The target is the chemotaxis protein CheW from Pseudomonadota: MARKFNLRQFQTDLSRRMQEAALMPAQASRLGFQAAGANWLVSLEEIDEVMPLPEIVAAPGTARWFRGMTNIRGNLYAVTDLSDFLEGNPTQESVDSRLLLVHRKHGINAALIIQRSLGLRQIGQFEKLDGQARWACSGDSYRESGGTQWVEIDLVRLLADPAFLSVEAQ

The starting binder is a nanobody, numbered sequentially along its chain: QVQLVESGGGLVRPGGSLRLSCAASGSISGANLLGWYRQAPGKQRELVARIIKDGSTLYADSVKGRFTISRDNAKNAVYLQMNSLKPEDTAVYYCNAFFLTPIRTAYWGQGTQVTVSS

The two are predicted to dock like this:
Amino acid sequence: MARKFNLRQFQTDLSRRMQEAALMPAQASRLGFQAAGANWLVSLEEIDEVMPLPEIVAAPGTARWFRGMTNIRGNLYAVTDLSDFLEGNPTQESVDSRLLLVHRKHGINAALIIQRSLGLRQIGQFEKLDGQARWACSGDSYRESGGTQWVEIDLVRLLADPAFLSVEAQ
Amino acid sequence: QVQLVESGGGLVRPGGSLRLSCAASGSISGANLLGWYRQAPGKQRELVARIIKDGSTLYADSVKGRFTISRDNAKNAVYLQMNSLKPEDTAVYYCNAFFLTPIRTAYWGQGTQVTVSS
Repeated sequence: MARKFNLRQFQTDLSRRMQEAALMPAQASRLGFQAAGANWLVSLEEIDEVMPLPEIVAAPGTARWFRGMTNIRGNLYAVTDLSDFLEGNPTQESVDSRLLLVHRKHGINAALIIQRSLGLRQIGQFEKLDGQARWACSGDSYRESGGTQWVEIDLVRLLADPAFLSVEAQ
Repeated sequence: QVQLVESGGGLVRPGGSLRLSCAASGSISGANLLGWYRQAPGKQRELVARIIKDGSTLYADSVKGRFTISRDNAKNAVYLQMNSLKPEDTAVYYCNAFFLTPIRTAYWGQGTQVTVSS
């Protein structure tokens, strides 16, 4: 934020209370999700939405992790199985599996299959860990009270990775 | 089919400037992303700068404020202005064009060497 401070159009006194809550660092709010055997965090400003898996039309001659294309409200999205891309292990799809739509500001209409959403997290109280980046798209790592570990996904790094951009089958 | 050819690399002293050009043989007006990447010896290729159809730009933190990407659709070209060059900017620089449709396709140039040395 620039934003940070993100001021939204709200009504009167309720709007002021919500603006004060939004001044809690918006950078501390994340969506949690499971993929590639790990717990991930992504900044809400980096995604458009999380939705149930839609029908995906496969594209011949592409890598297995590139699951194909889907049309979402008139916009064509390229779908990647994130676990398969990162680890070579296809997501075992379930009723909990989701499609994470990367925010349109990135310009490539990318969508990621994730194993499940883990809901919103406020990471302000998480302990930041000194990093060992396991994946090129890894950002900072954290430990939640209770011991759960999380890694941030850096969608800019993911979307800029030449391996991600090249979908031809080997 | 699109072919990309970079030019403008060379040897320059620290603090100097270079302007890279990327000429395309096919139309790039429909490209979803146009960008510059670089690869230093022994390292992975990394994004330096990119520009999308609406003109919005993105820069790697290490070059922000020093490098400027631009495009000229009439000349079918993309440029990278590099100022305040540092030895750590030494790398082969690659032009990239990315199309989402009909199938995700990335085109790469062969690269141009930039060397920053006293």

All structures and outcomes here are computed predictions, and none has been tested by experiment.

When F98K is introduced into the starting design, predicted binding to the target is weakened. F98, in the binder's CDR3 loop, rests against the target's I108 and L165, whereas the lysine mutant cannot be placed reliably on CheW. A charged amine is probably a poor substitute for an aromatic ring beside these nonpolar side chains. The starting sequence remains the working design.

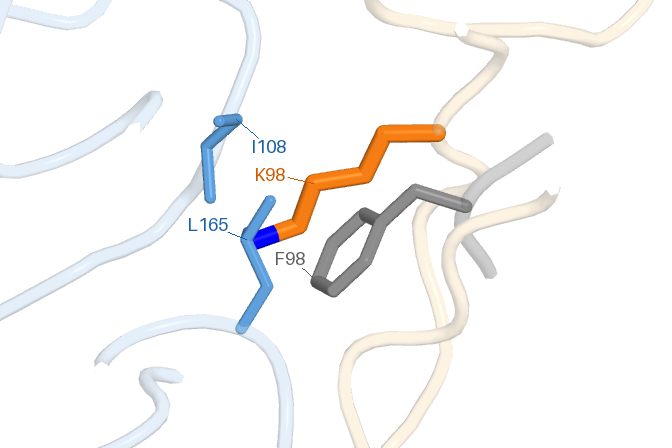
F98K beside the target's I108 and L165, with the old side chain in gray, the new one in orange and target residues in blue. The close-ups each come from a single predicted structure, whose polar contacts are dashed; the description keeps to bonds found in a majority of the models.

If the binder takes on R50H, its engagement with the target is expected to be impaired. R50, in CDR2, only grazes the target's H106 and L159, and the mutant has no dependable modelled position. Such light contacts do not explain the loss, but arginine stays.

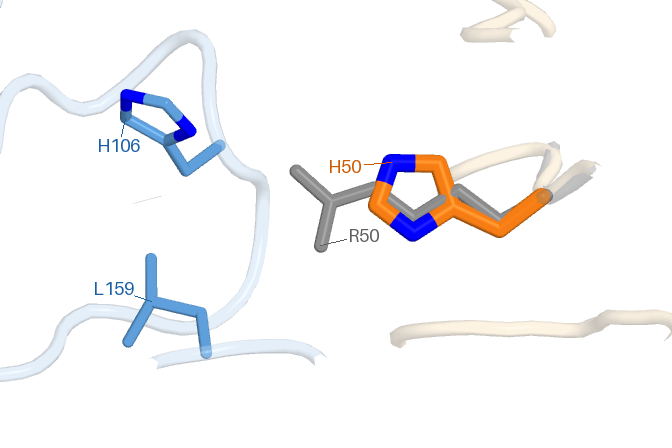
R50H laid onto the earlier design's pose, with the target's H106 and L159.

Following L58N, the modelled complex is far more stable. This CDR2 position lies against the target's V156 both before and after the replacement, so the differences appear elsewhere. The binder's L100 gains contact with the target's I108, its I52 loses contact with G107, and its R104 loses both packing and a backbone hydrogen bond with F164. The polar asparagine may let the binder settle differently, though the contacts do not account for so large a gain. L58N joins the working design.

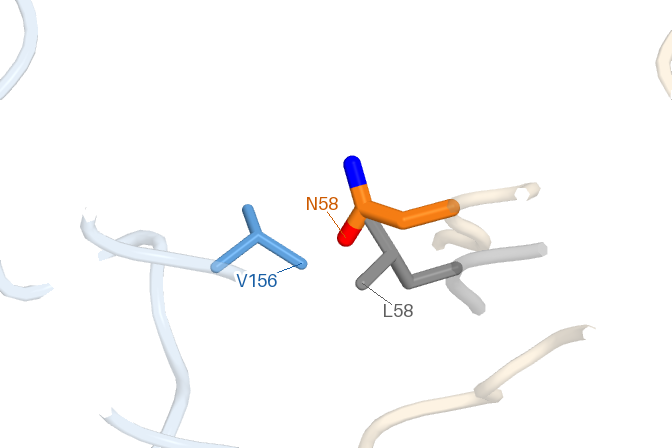
L58N next to the target's V156.

The I52M mutant is predicted to bind far less tightly than the working design. I52, in CDR2, now leans on the target's H106, and with methionine there no trustworthy complex emerges. The longer, more flexible side chain may fit badly in a space that suits a compact, branched one. The replacement is dropped.

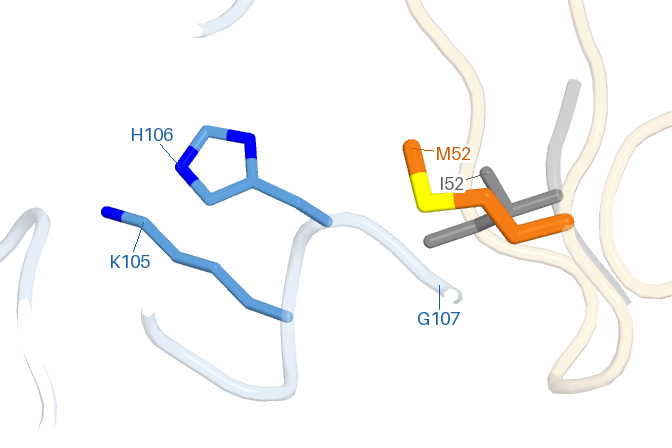
I52M with the target's K105, H106 and G107.

Against the working design, the R50N mutant loses heavily on predicted affinity. By this stage the binder's R50 forms a hydrogen bond with the target's H106 and lies along V156. The mutant's placement is uncertain, but asparagine is probably too short to do the same job. Like histidine, it also gives up arginine's dependable positive charge. R50 is kept.

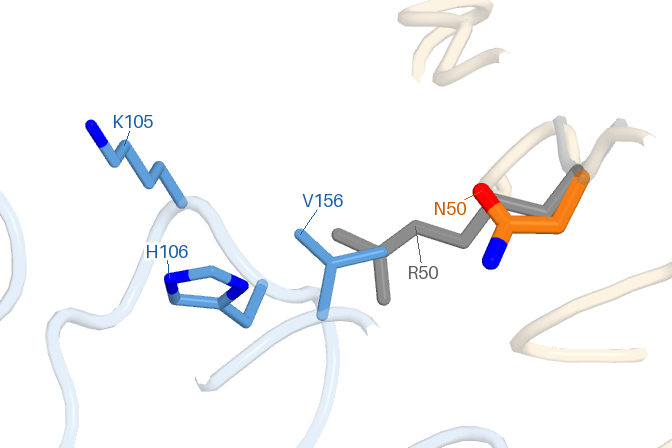
R50N superimposed on the earlier design's pose, near the target's K105, H106 and V156.

When L33F is introduced into the working design, predicted binding is greatly improved. Leucine at this CDR1 position meets the target's I108, while phenylalanine reaches G107 and L165 as well. The larger ring plausibly covers this mostly nonpolar patch more completely. Elsewhere in the binder, N32 gains contact with I108 and R104 recovers its hydrogen bond to the F164 backbone, while R50 loses its hydrogen bond to H106 and F98 its contact with I108. L33F is carried forward with L58N.

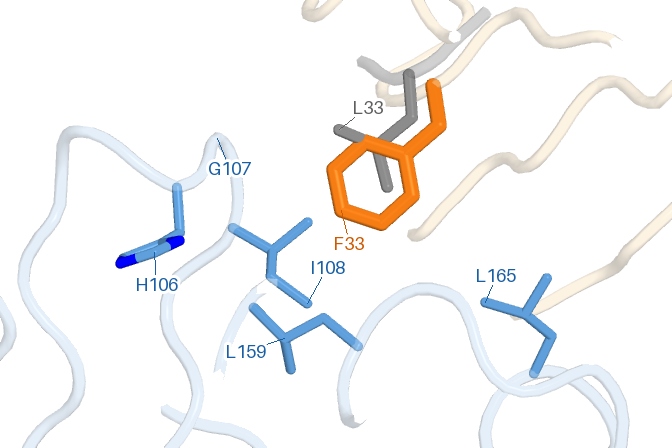
L33F among the target's H106, G107, I108, L159 and L165.

If the binder takes on I52V, its engagement with the target is expected to be preserved. Isoleucine sits against the target's H106, whereas valine, one carbon smaller, only brushes K105, H106 and G107. Together with the methionine result, this suggests that close packing here matters less than a compact, branched shape. With no clear gain, the working design keeps I52.

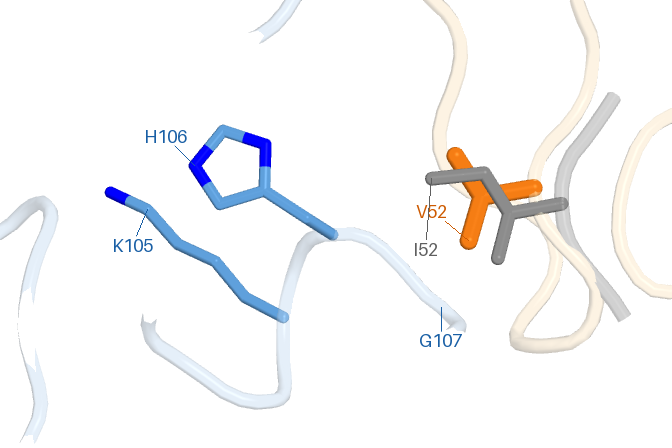
I52V alongside the target's K105, H106 and G107.

Following N32W, the computed complex is far less stable. N32, in CDR1, makes a hydrogen bond to the backbone of the target's G107 and touches I108. The mutant finds no convincing position on CheW. Tryptophan is probably too bulky to lie this close to the target loop, and it is unlikely to reproduce the small amide's hydrogen bond. N32 stays.

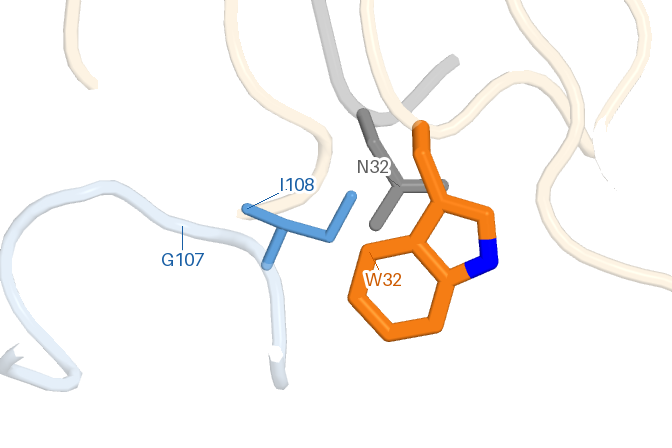
N32W beside the target's G107 and I108.

The R104D mutant is expected to bind much less tightly than the working design. R104, in CDR3, stretches along the target's F66 and V167 and donates a hydrogen bond to the backbone of F164. Aspartate retains only the V167 contact. It lacks the long carbon chain that lets arginine lie against nonpolar groups, and its carboxylate cannot donate to a backbone carbonyl, which together probably explain the loss. Arginine is retained.

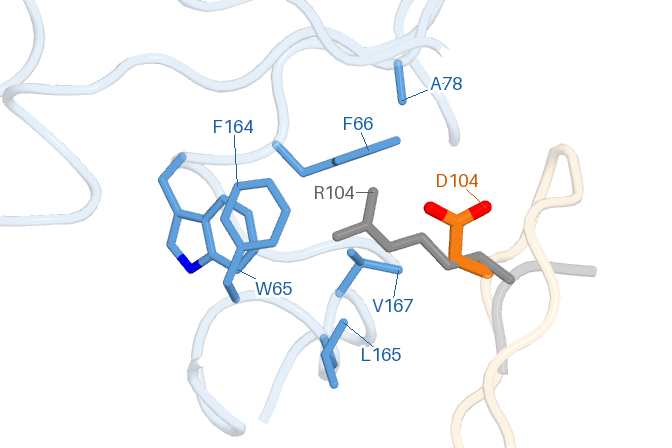
R104D with target residues including F66, F164, L165 and V167.

Against the working design, the F98Q mutant loses by a wide margin on predicted affinity. The binder's F98 contacts the target's L165 at this stage, and the mutant's arrangement is too uncertain to read. Glutamine is neutral, so charge is unlikely to be the whole explanation for the earlier lysine result. Both replacements remove a large nonpolar ring, which seems the likelier cause. F98 stays.

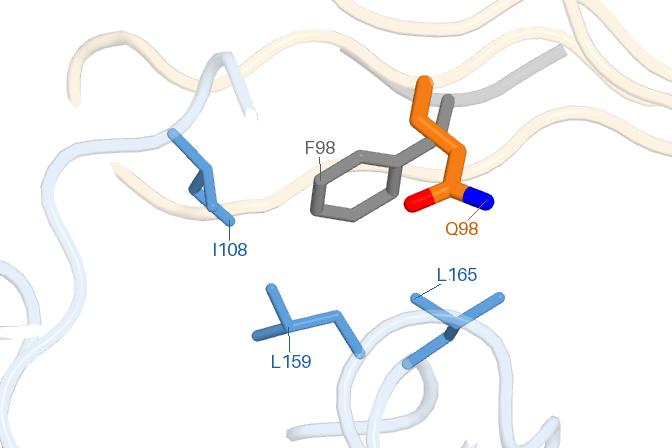
F98Q near the target's I108, L159 and L165.

When N96Q is introduced into the working design, modelled binding is weakened. The replacement lengthens a side chain at the base of CDR3 by one carbon while keeping its amide. Either residue makes only glancing contact with the target's L165, so the contacts leave this result unexplained. The working design keeps N96.

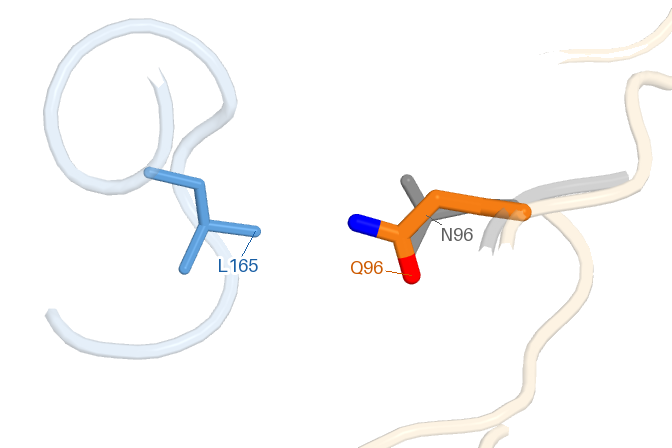
N96Q next to the target's L165.

If the binder takes on L100Q, its engagement with the target is predicted to be enhanced. Leucine at this CDR3 position rests on the target's I108. Glutamine keeps that contact and adds a hydrogen bond to the backbone of N109, so the gain may come from pairing a nonpolar stem with a polar tip. The binder's F98 also regains contact with I108, and its R104 again lies against F164. L100Q enters the working design.

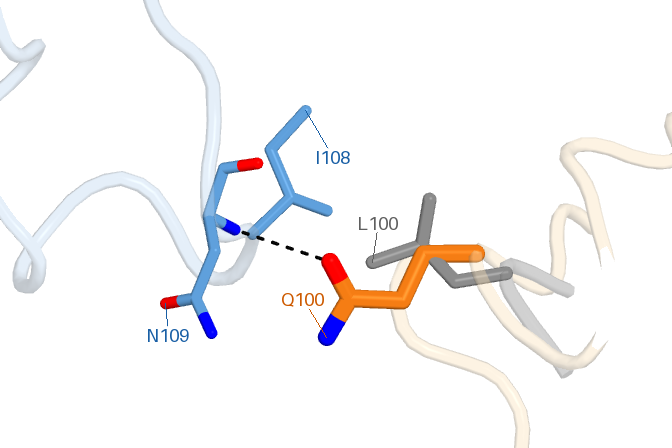
L100Q with the target's I108 and N109.

Following F98H, the predicted complex is less stable. Histidine touches the target's I108 and L165 just as phenylalanine does, but the binder's F33 loses its contacts with G107, I108 and L159. Gains elsewhere apparently do not compensate: the binder's R50 forms a hydrogen bond with H106 and meets V156, and its R104 reaches L165. A smaller, more polar ring may suit the patch less well and give F33 less support. Phenylalanine is kept.

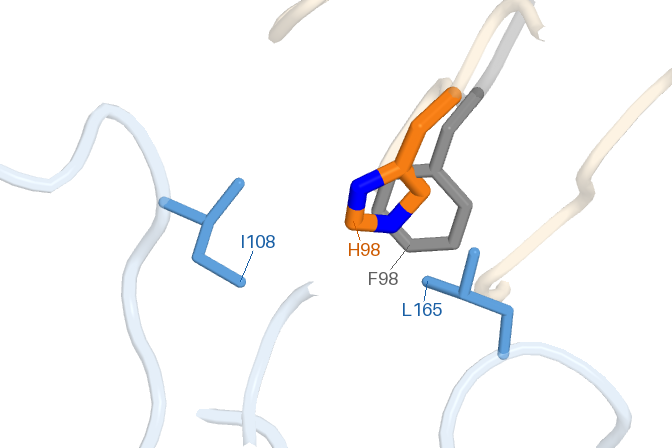
F98H beside the target's I108 and L165.

The F33T mutant is expected to bind less tightly than the working design. The binder's F33 spans the target's G107, I108, L159 and L165, while threonine reaches only I108, much as the original leucine did. Both smaller residues thus support the inference that broad nonpolar coverage is what counts here. F33 remains.

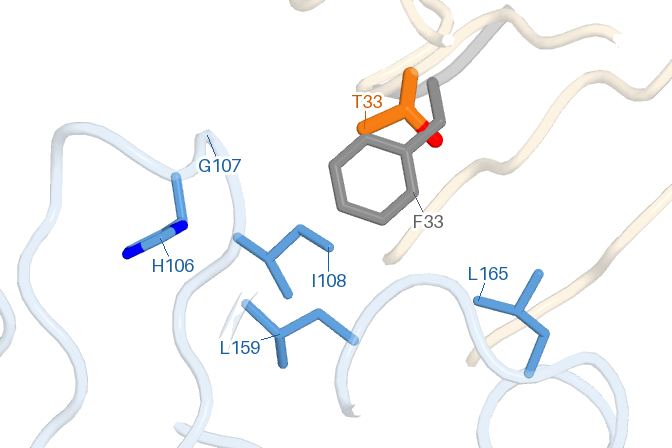
F33T among the target's H106, G107, I108, L159 and L165.

Against the working design, the Q100G mutant loses on computed affinity. The binder's Q100 lies against the target's I108 and forms a hydrogen bond with the N109 backbone, whereas glycine makes no lasting contact with CheW. Losing these interactions is the likely cost, and glycine may also make CDR3 more flexible. Q100 is retained.

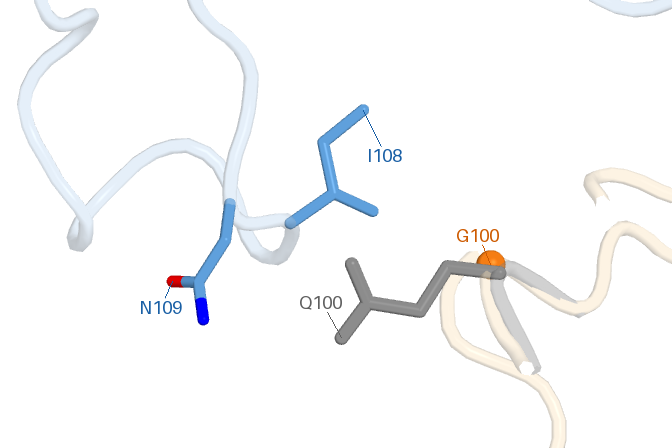
Q100G near the target's I108 and N109.

When I103V is introduced into the working design, predicted binding is left essentially unchanged. I103, in CDR3, touches the target's V167. The shorter valine has no persistent partner on the target, and the binder's R104 no longer lies against F164. These particular contacts seem to contribute little, a reminder that a visible contact need not be an important one. I103 stays.

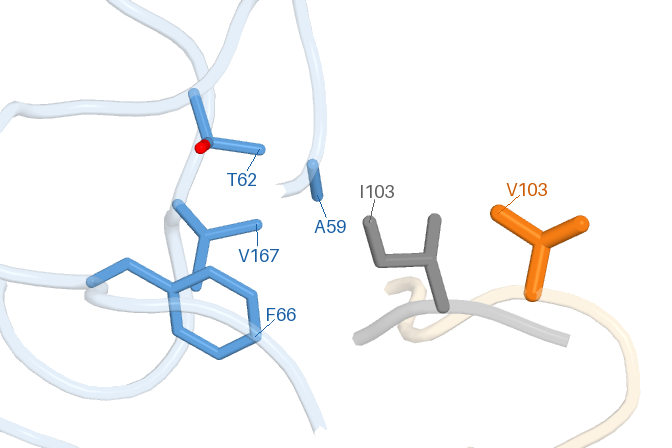
I103V with the target's A59, T62, F66 and V167.

The best design overall carries L33F, L58N and L100Q. It is predicted to bind far better than the starting nanobody, and its interface is modelled with confidence.

Its sequence is: QVQLVESGGGLVRPGGSLRLSCAASGSISGANFLGWYRQAPGKQRELVARIIKDGSTNYADSVKGRFTISRDNAKNAVYLQMNSLKPEDTAVYYCNAFFQTPIRTAYWGQGTQVTVSS

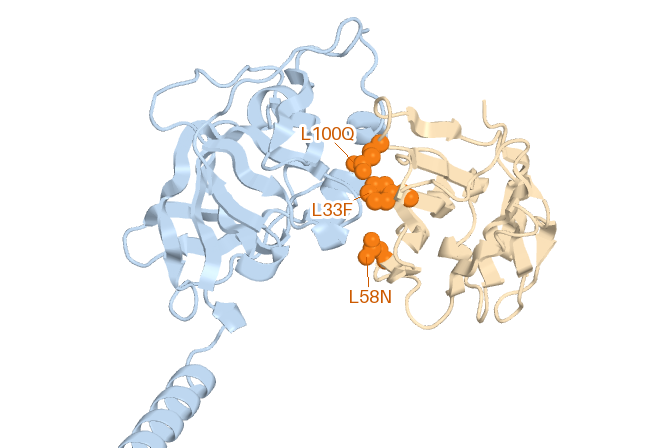
The whole final complex, with the target in pale blue, the binder in pale orange and the side chains that differ from the start as orange spheres.

The predictions favor a binder that covers CheW's nonpolar patch of I108, L159 and L165 with large hydrophobic rings, here F33 and F98. Around this core, they favor side chains able to form hydrogen bonds with the target's backbone, as the binder's N32 does with G107 and its Q100 with N109. Arginine is preferred at binder position 104, where it lies along the target's F66, F164 and V167. The framework residues Y37, L47 and W108 cover the target's A160 and P162, although no mutant tests their importance.

In CDR2, the predictions favor arginine at 50, a compact branched residue such as isoleucine or valine at 52, and asparagine over leucine at 58. In CDR3, position 103 accepts isoleucine or valine, and 96 does better with asparagine than glutamine. The choices to avoid, on this computed evidence, are polar or charged residues at 98, smaller side chains at 33 or 50, tryptophan at 32, methionine at 52, glycine at 100 and a short acidic side chain at 104.